Designing a minibinder against Helicobacter phosphohistidine phosphatase SixA

Target sequence: MRLILVRHAKAEDRKQWEGEDDLKRPLTLKGKKQAKKIAKYLHKRYPEVDAIISSLALRACDTAKYIAKLQKHSTFFLSPYLNPEVGIDGYNKHQDEIEEDWQTLVIVGHEPTISEFVKNICSKGELNIKIHKGCVIELEREGNENWALIGLRNF

Starting binder sequence: MLSKEEIFKVLFKTMKELKEKYNLDAEELYDVEKIFTEVQKNKVTTEEELEKILEETVKEFLKR

A model of the two together, with the target as the first chain:
């Protein structure tokens, strides 16, 4: 089984965003280009994604929508457990909801939680990685609760 | 009243069922779930009520 973690693409700068709801802060034009590149990369590498799960933040949803557009047969979910500030317990809850027959799962979420999750499942918390907006992290299951980091790619 | 966990569990199960029933693709599932999150402003008391709201959202989406 493969778990693909995507940090949402570039969004409007929080300091310059005039909206009152941070969950509504949108992707920039550069972010939309990143999301399209991510979608094409994932489609070419993983043509049969079983599920795409995104936080409800607009910047994550819109990144995930580009992915879903090229993954027509995938199941898709919006999950408040992946929202900013929920933390790693929200991500762990989705591990319990994985279908036994799923081979590839895509999660679109946020820092610092993606880094914390990867560190915990790959290295018992000791790994130091830098995950930029629009980064795709690829994990492969090697055994019960053991995951190998097999890819890290910026877009 | 349903908890956040109960709502998500029903959403997760029901959207998989509706995907099959209405032959929805991933982008359509995204659109339906976005509509649902925008229209659901009241608390839901039962799983059956939530399932009904979700299916009505799908039907309304397909009319467009």
């Amino acid at each position: 089984m493969r778990l693909i973690l995507v940090r949402h693409a570039k969004a409007e700068d929080r300091k310059q965003w005039e909206g009152e709801d941070d969950l509504k802060r949108p992707l920039t034009l550069k972010g939309k280009k990143q999301a399209k590149k991510i979608a094409k990369y994932l489609h070419k590498r993983y043509p049969e994604v079983d599920a795409i799960i995104s936080s409800l933040a607009l910047r994550a949803c819109d990144t995930a929508k580009y992915i879903a557009k090229l993954q027509k047969h995938s199941t898709f979910f919006l999950s408040p457990y992946l929202n900013p500030e929920v933390g790693i317990d929200g991500y762990n809850k989705h591990q319990d909801e994985i279908e036994e027959d799923w081979q590839t799962l895509v999660i679109v979420g946020h820092e610092p939680t993606i880094s914390e999750f990867v560190k915990n499942i790959c290295s018992k918390g000791e790994l130091n990685i830098k995950i930029h907006k629009g980064c795709v992290i690829e994990l492969e299951r090697e055994g019960n609760e053991n995951w190998a980091l097999i890819g890290l790619r910026n877009f | 009243m349903l908890s956040k966990e109960e709502i998500f569990k029903v959403l997760f199960k029901t959207m998989k069922e509706l995907k099959e029933k209405y032959n929805l693709d991933a982008e359509e599932l995204y659109d339906v779930e976005k509509i649902f999150t925008e229209v659901q402003k009241n608390k839901v008391t039962t799983e059956e009520e939530l399932e009904k709201i979700l299916e009505e959202t799908v039907k309304e989406f397909l009319k467009r």

Every structure and binding outcome here is a prediction drawn from a modeled interface, not a measurement.

1. With the starting binder as the incumbent, the design to beat, how does E27->L/E33->D fare? Result: It ranks far lower, with no reliable bound model. In the incumbent's second helix, E27 forms a salt bridge with target K72, and E33 hydrogen-bonds to the backbone of target L78. Leucine has no charge and aspartate has a shorter reach, so either mutation could be responsible.

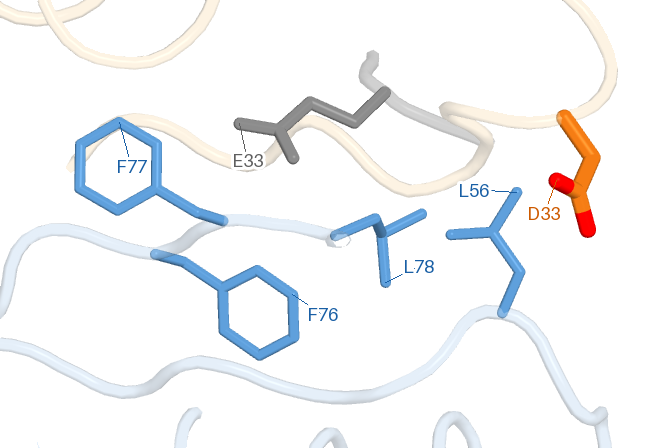
E33->D laid onto the incumbent's pose, with the old side chain gray, the new one orange, and target L56, F76, F77 and L78 blue. The close-ups each come from a single predicted structure, whose polar contacts are dashed; the description keeps to bonds found in a majority of the models.

2. What does A26->M/T37->Y do in the binder's second helix? Result: The pair is predicted to be highly damaging, and the binder cannot be placed with confidence. Binder A26 normally nestles against target A68 and S74 while its backbone hydrogen-bonds to that of target K72. Methionine may crowd this close approach, although tyrosine also adds bulk where binder T37 only grazes target L56.

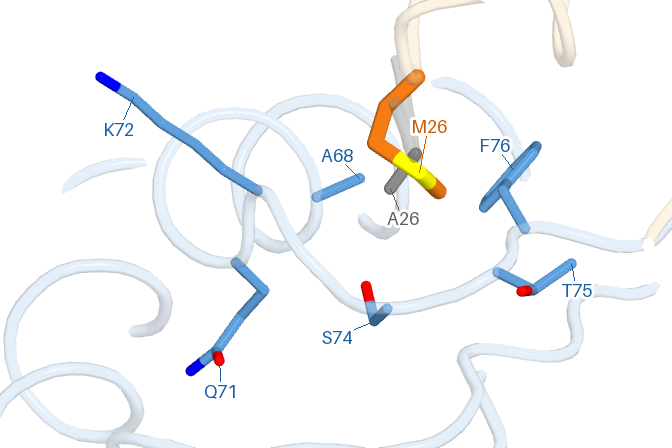
A26->M beside target A68, K72 and S74.

3. What if the same methionine comes with a first-helix mutation, as E5->D/A26->M? Result: Predicted binding is much weaker, and the bound arrangement is uncertain. Shortening binder E5 could strain its salt bridge with target K93. Suspicion falls on A26->M because it is shared with the previous variant, but it has not been tested alone.

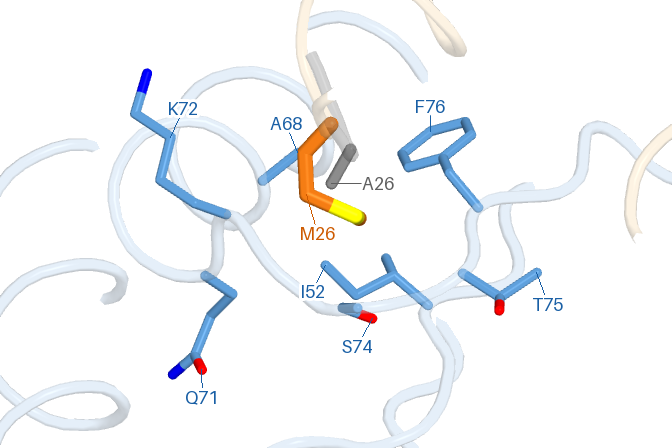
A26->M overlaid on the incumbent's pose near target A68, K72, S74 and F76.

4. How does M15->E/D25->L compare with the incumbent? Result: The calculation strongly disfavors it and yields no dependable complex. D25, in the binder's loop, forms a salt bridge with target K72 that leucine cannot make. Binder M15, in the first helix, only brushes target F77, but a charge beside that aromatic ring may also be costly.

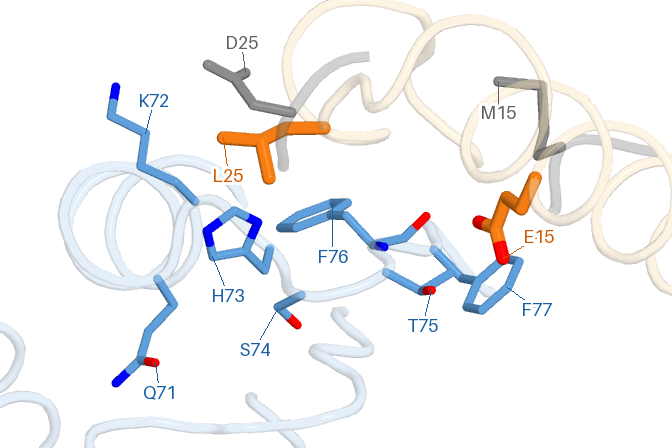
M15->E/D25->L overlaid on the incumbent's pose near target K72, H73 and F77.

5. What follows from V10->E/F12->L in the binder's first helix? Result: This variant is expected to hurt binding. Binder F12 lies against target F77, E97 and W102, whereas leucine reaches only F77. Binder position 10 makes no consistent contact in either form. Elsewhere, binder K9 gains a salt bridge to target E97, while binder D25 loses its bridge to target K72. The losses plausibly outweigh the gain.

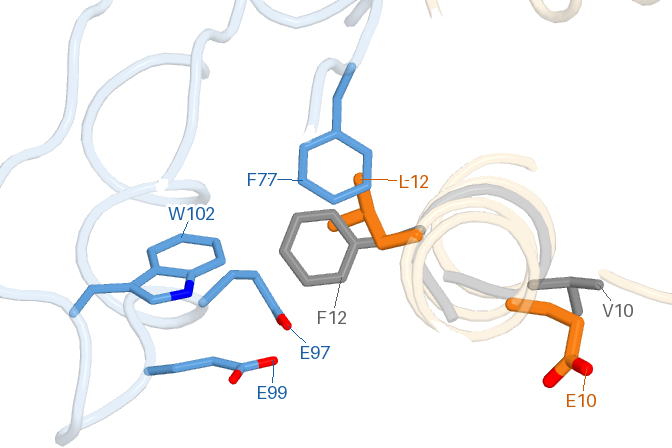
V10->E/F12->L with target F77, E97, E99 and W102.

6. Where does E5->K/F12->L rank? Result: It ranks lower than the incumbent. Binder K5 keeps the backbone hydrogen bond to target Y81, but the charge reversal removes the salt bridge with target K93. Binder L12 touches target F77 and W102 but misses E97. Binder K19 and L29 also lose their packing against target T75 and F76, respectively, so the cost may be spread over several sites.

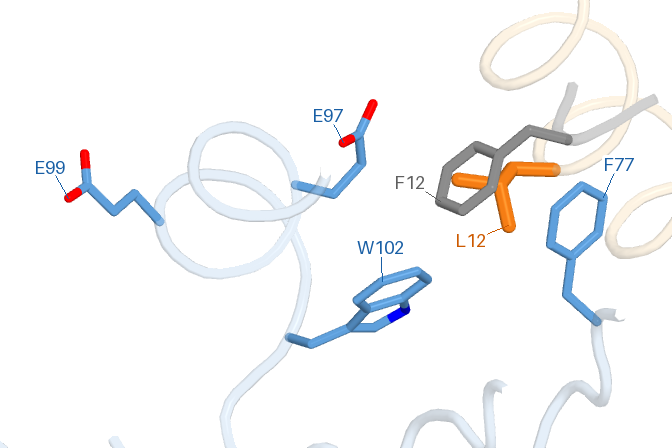
F12->L among target F77, E97, E99 and W102.

7. What is the effect of K19->Y/Y30->A, with a mutation in each helix? Result: Predicted binding is far weaker, with no trustworthy placement of the binder. Binder Y30 covers target C61, K65 and F76 and hydrogen-bonds to D62, work that alanine is too small to do. Replacing binder K19 also puts its hydrogen bond to the target H73 backbone at risk, so both mutations may contribute.

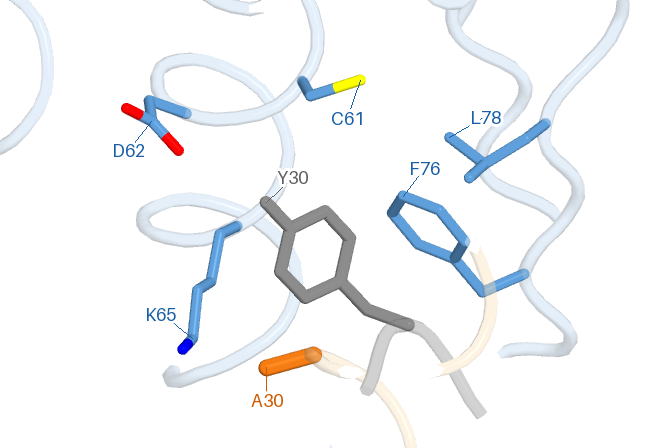
Y30->A overlaid on the incumbent's pose beside target C61, D62, K65 and F76.

8. How does the calculation treat D25->A/L29->R? Result: It is heavily disfavored, and no convincing complex emerges. Alanine removes the loop charge that pairs with target K72. Binder L29, in the second helix, rests on target T75 and F76, where a long, charged arginine may be hard to accommodate.

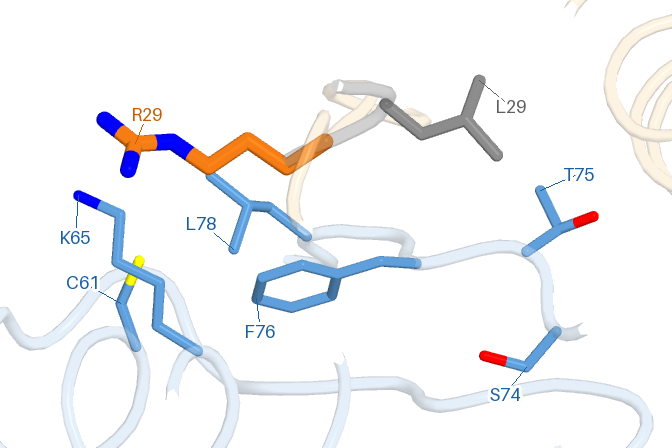
L29->R near target K65, T75 and F76.

9. Does F8->Y/K16->R in the first helix change the ranking? Result: The pair is predicted to be tolerated, ranking about level, and the incumbent stays. Binder Y8 keeps the ring's contacts with target S79, Y81 and H94 and adds a hydrogen bond to H94. Binder R16 preserves the contact with target F77 and the salt bridge to E99, and now also leans on E99. The added contacts bring no evident gain.

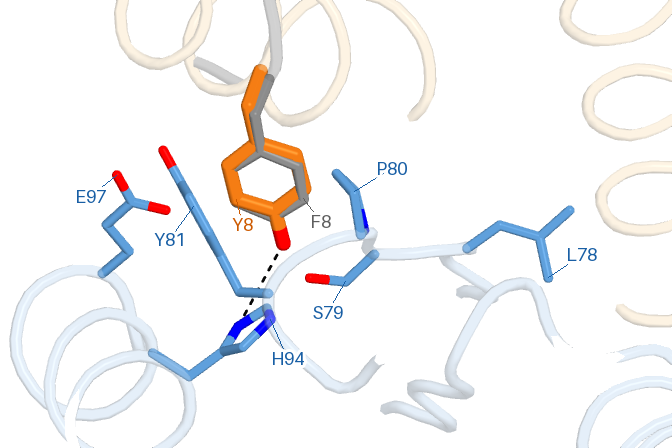
F8->Y with target S79, Y81 and H94.

10. What happens with Y30->M/T37->V in the second helix? Result: Predicted binding is essentially unchanged, so neither mutation is kept. Binder M30 still covers target C61, K65 and F76 but lacks the hydrogen bond to D62, while binder V37 sits more fully against target L56 than threonine does. Nonpolar coverage may matter more than the hydroxyl at position 30, or valine may offset a loss there.

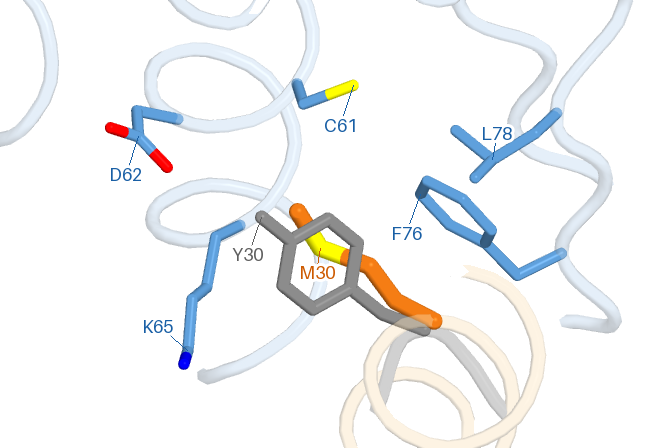
Y30->M beside target C61, D62, K65 and F76.

11. How does A26->S/E27->Q fare at the start of the second helix? Result: It ranks far lower, and its bound position is unresolved. Serine brings a hydroxyl into the close fit against target A68 and S74. Glutamine removes the negative charge from a binder side chain surrounded by target K65, K69 and K72. Shape changes little, which suggests that polarity or charge matters here.

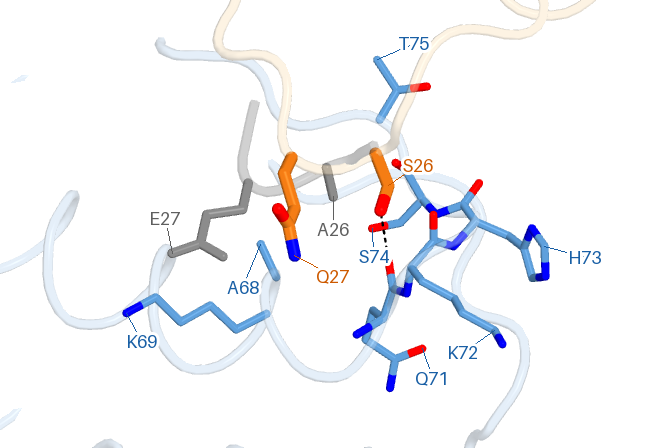
A26->S/E27->Q near target A68, K69, K72 and S74.

12. What is predicted for K4->M/E27->W? Result: The variant is expected to hurt binding greatly and gives no reliable bound structure. K4, in the binder's first helix, only skims target Y81. The likelier cause is therefore the exchange of binder E27 for a bulky, neutral ring among the target's lysines, although the mutations are not separated.

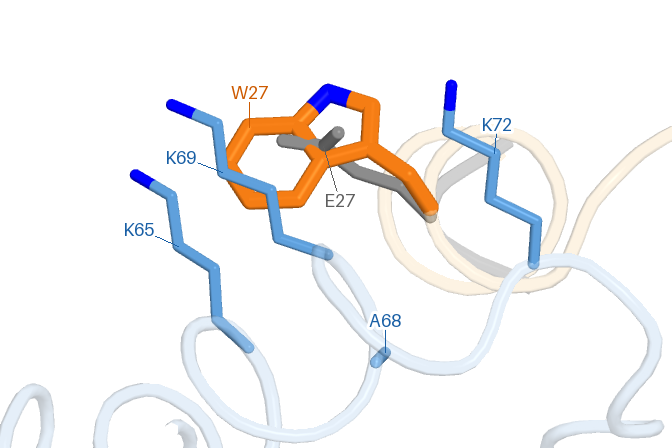
E27->W with target K65, A68, K69 and K72.

13. What comes of adding aromatic rings to the second helix with E33->Y/T37->W? Result: Predicted binding is weaker. Binder Y33 spreads across target F76, F77 and L78, and binder W37 reaches target L56 and P80. However, the hydrogen bond from position 33 to the target L78 backbone disappears, as does the salt bridge from binder D25 to target K72. Extra packing apparently does not repay these polar losses.

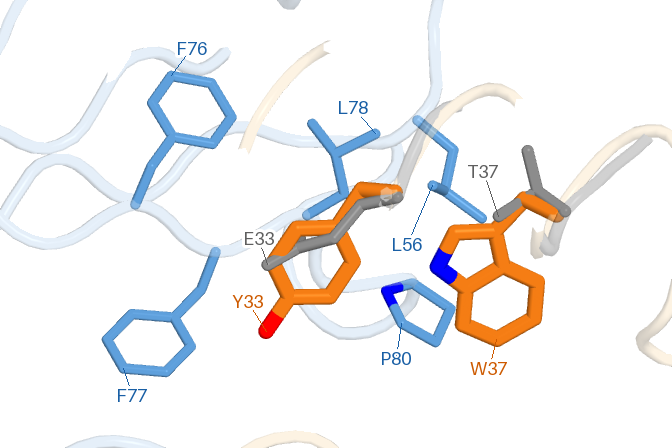
E33->Y/T37->W beside target L56, F76, F77, L78 and P80.

14. Where does F8->Y/E33->Q stand against the incumbent? Result: It ranks higher and becomes the new incumbent. Binder Y8 again adds a hydrogen bond to target H94. Binder Q33 hydrogen-bonds to the backbone of both target F76 and L78, whereas glutamate bonds only to L78. An amide can donate as well as accept hydrogen bonds, which suits an exposed strand backbone. Since F8->Y brings no net gain in variant 9, glutamine is the likelier contributor, though neither mutation is isolated.

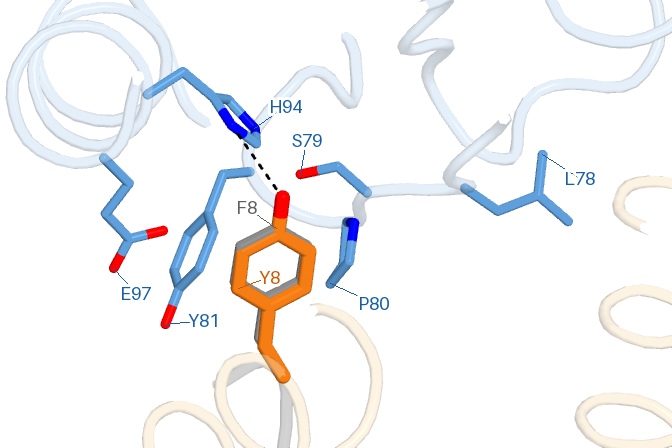
F8->Y among target S79, P80, Y81 and H94.

15. With Y8 and Q33 now in the binder, what does F12->D/K16->F do? Result: It is predicted to be severely damaging, leaving the binder without a credible placement. In the incumbent, F12 lies against target F77 and W102, and K16 pairs with target E99. The variant removes that salt bridge and puts an acid near target E97 and E99, which probably repel it.

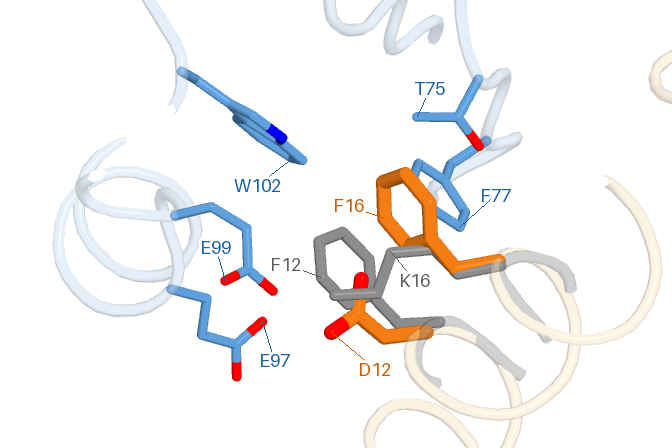
F12->D/K16->F overlaid on the incumbent's pose near target F77, E97, E99 and W102.

16. How does L11->R/L29->I compare? Result: It ranks far below the incumbent. Binder L11, in the first helix, has only glancing contact with target F77 and L78, and arginine adds a hydrogen bond to the L78 backbone. Binder I29 touches target T75 and F76 just as leucine does. These contacts do not explain the large drop.

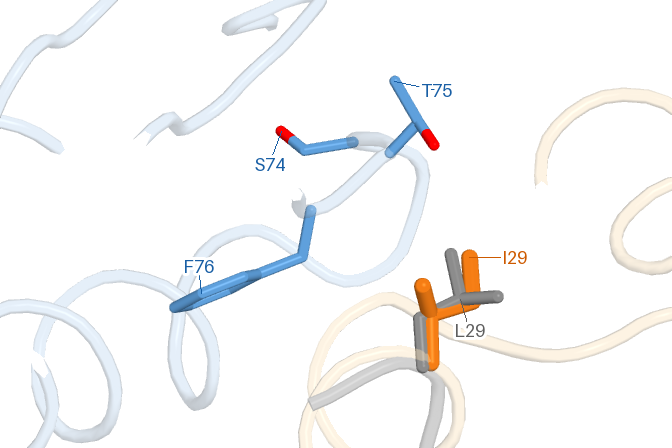
L29->I beside target S74, T75 and F76.

17. What is the outcome of A26->W/K34->M in the second helix? Result: The calculation disfavors it. Binder W26 contacts target K65, A68, K69 and F76 but gives up the backbone hydrogen bond to K72, perhaps because the ring holds the chains apart. Binder position 34 touches target L78 either way. Despite gains near target P80 and Y81, other contacts are lost, including the salt bridge from binder K16 to target E99.

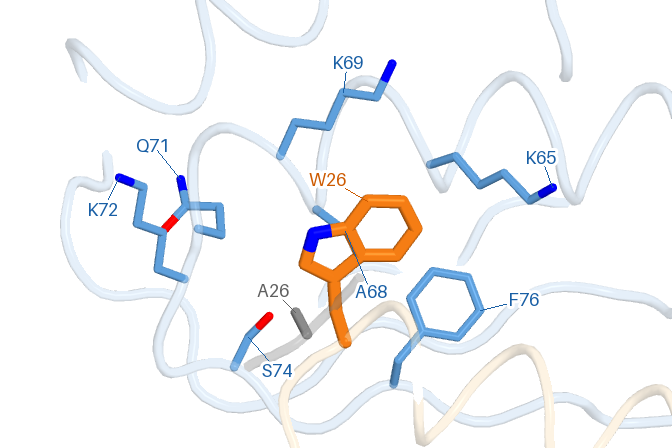
A26->W with target K65, A68, K69, K72 and F76.

18. How does A26->Y/L29->M fare? Result: It is expected to hurt binding. Binder Y26 lies against target K65, A68 and K69 without the backbone bond to K72, while binder M29 retains leucine's contacts with target T75 and F76. Among other shifts, binder K19 gains contact with target S74 but loses its bond to the H73 backbone. Bulk at position 26 again seems the likelier problem.

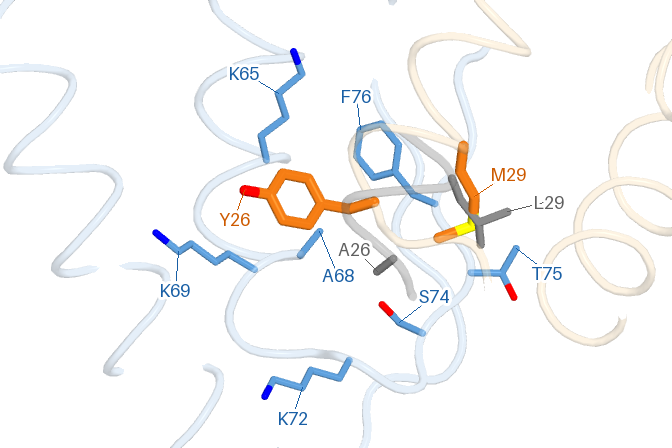
A26->Y/L29->M near target K65, A68, K69, T75 and F76.

19. What does F12->K/L29->M do to the ranking? Result: It is predicted to be advantageous and replaces the incumbent. Binder K12 loses contact with target W102 but stays against F77 and forms a salt bridge with E97. Lysine's hydrocarbon stem and charged tip plausibly suit this aromatic patch bordered by acids. Binder M29 keeps only target T75, and binder K34 leaves target L78. Meanwhile, binder E5 gains a hydrogen bond to target Y81, and binder Y8 reaches target K93. Neither mutation can be credited alone.

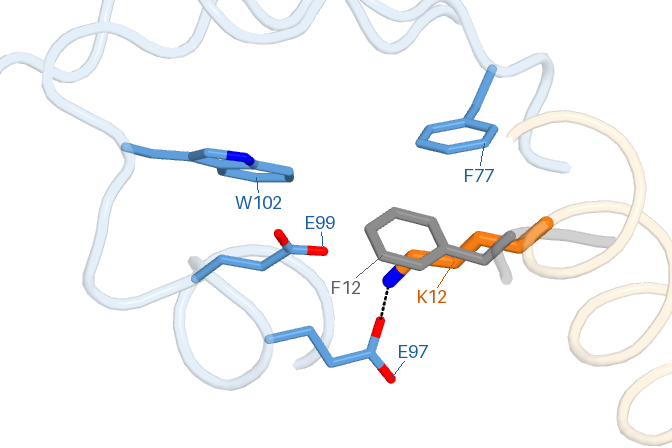
F12->K with target F77, E97, E99 and W102.

The best design overall is variant 19, which carries F8->Y/F12->K/L29->M/E33->Q. It ranks higher than the starting binder, and its interface is predicted with confidence.

Final binder sequence: MLSKEEIYKVLKKTMKELKEKYNLDAEEMYDVQKIFTEVQKNKVTTEEELEKILEETVKEFLKR

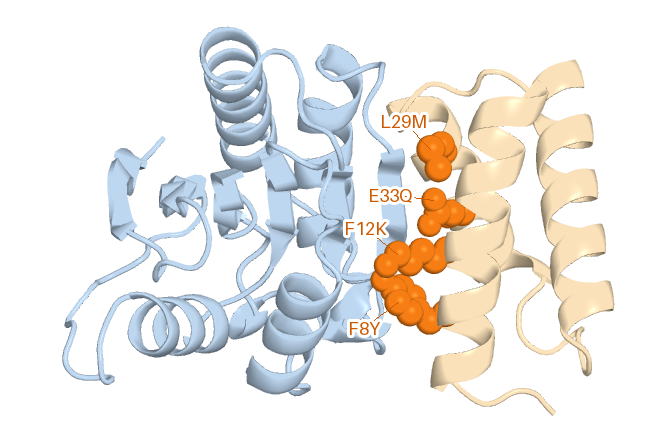
The final complex, with the target pale blue, the binder pale orange, and the side chains of F8->Y/F12->K/L29->M/E33->Q as orange spheres.

Because all mutations come in pairs, the preferences at single positions are inferences. On the binder's first helix, the predictions favor an aromatic ring at position 8 against target Y81 and H94, and long, positively charged side chains at 12 and 16 that cross target F77 to reach E97 and E99. The best design also keeps E5 paired with target K93, and K19 bonded to the target H73 backbone.

In the binder's loop and second helix, the predictions favor keeping acids at 25 and 27 near target K65, K69 and K72, with alanine at 26 allowing the backbones to meet. They also favor leucine or methionine at 29 against target T75, tyrosine or methionine at 30 over target C61 and F76, and glutamine at 33 to hydrogen-bond with the target strand. They disfavor variants that enlarge binder A26, neutralize its acidic neighbors, put leucine or aspartate at 12, introduce arginine at 11 or 29, or trade hydrogen bonds to the target backbone for aromatic bulk.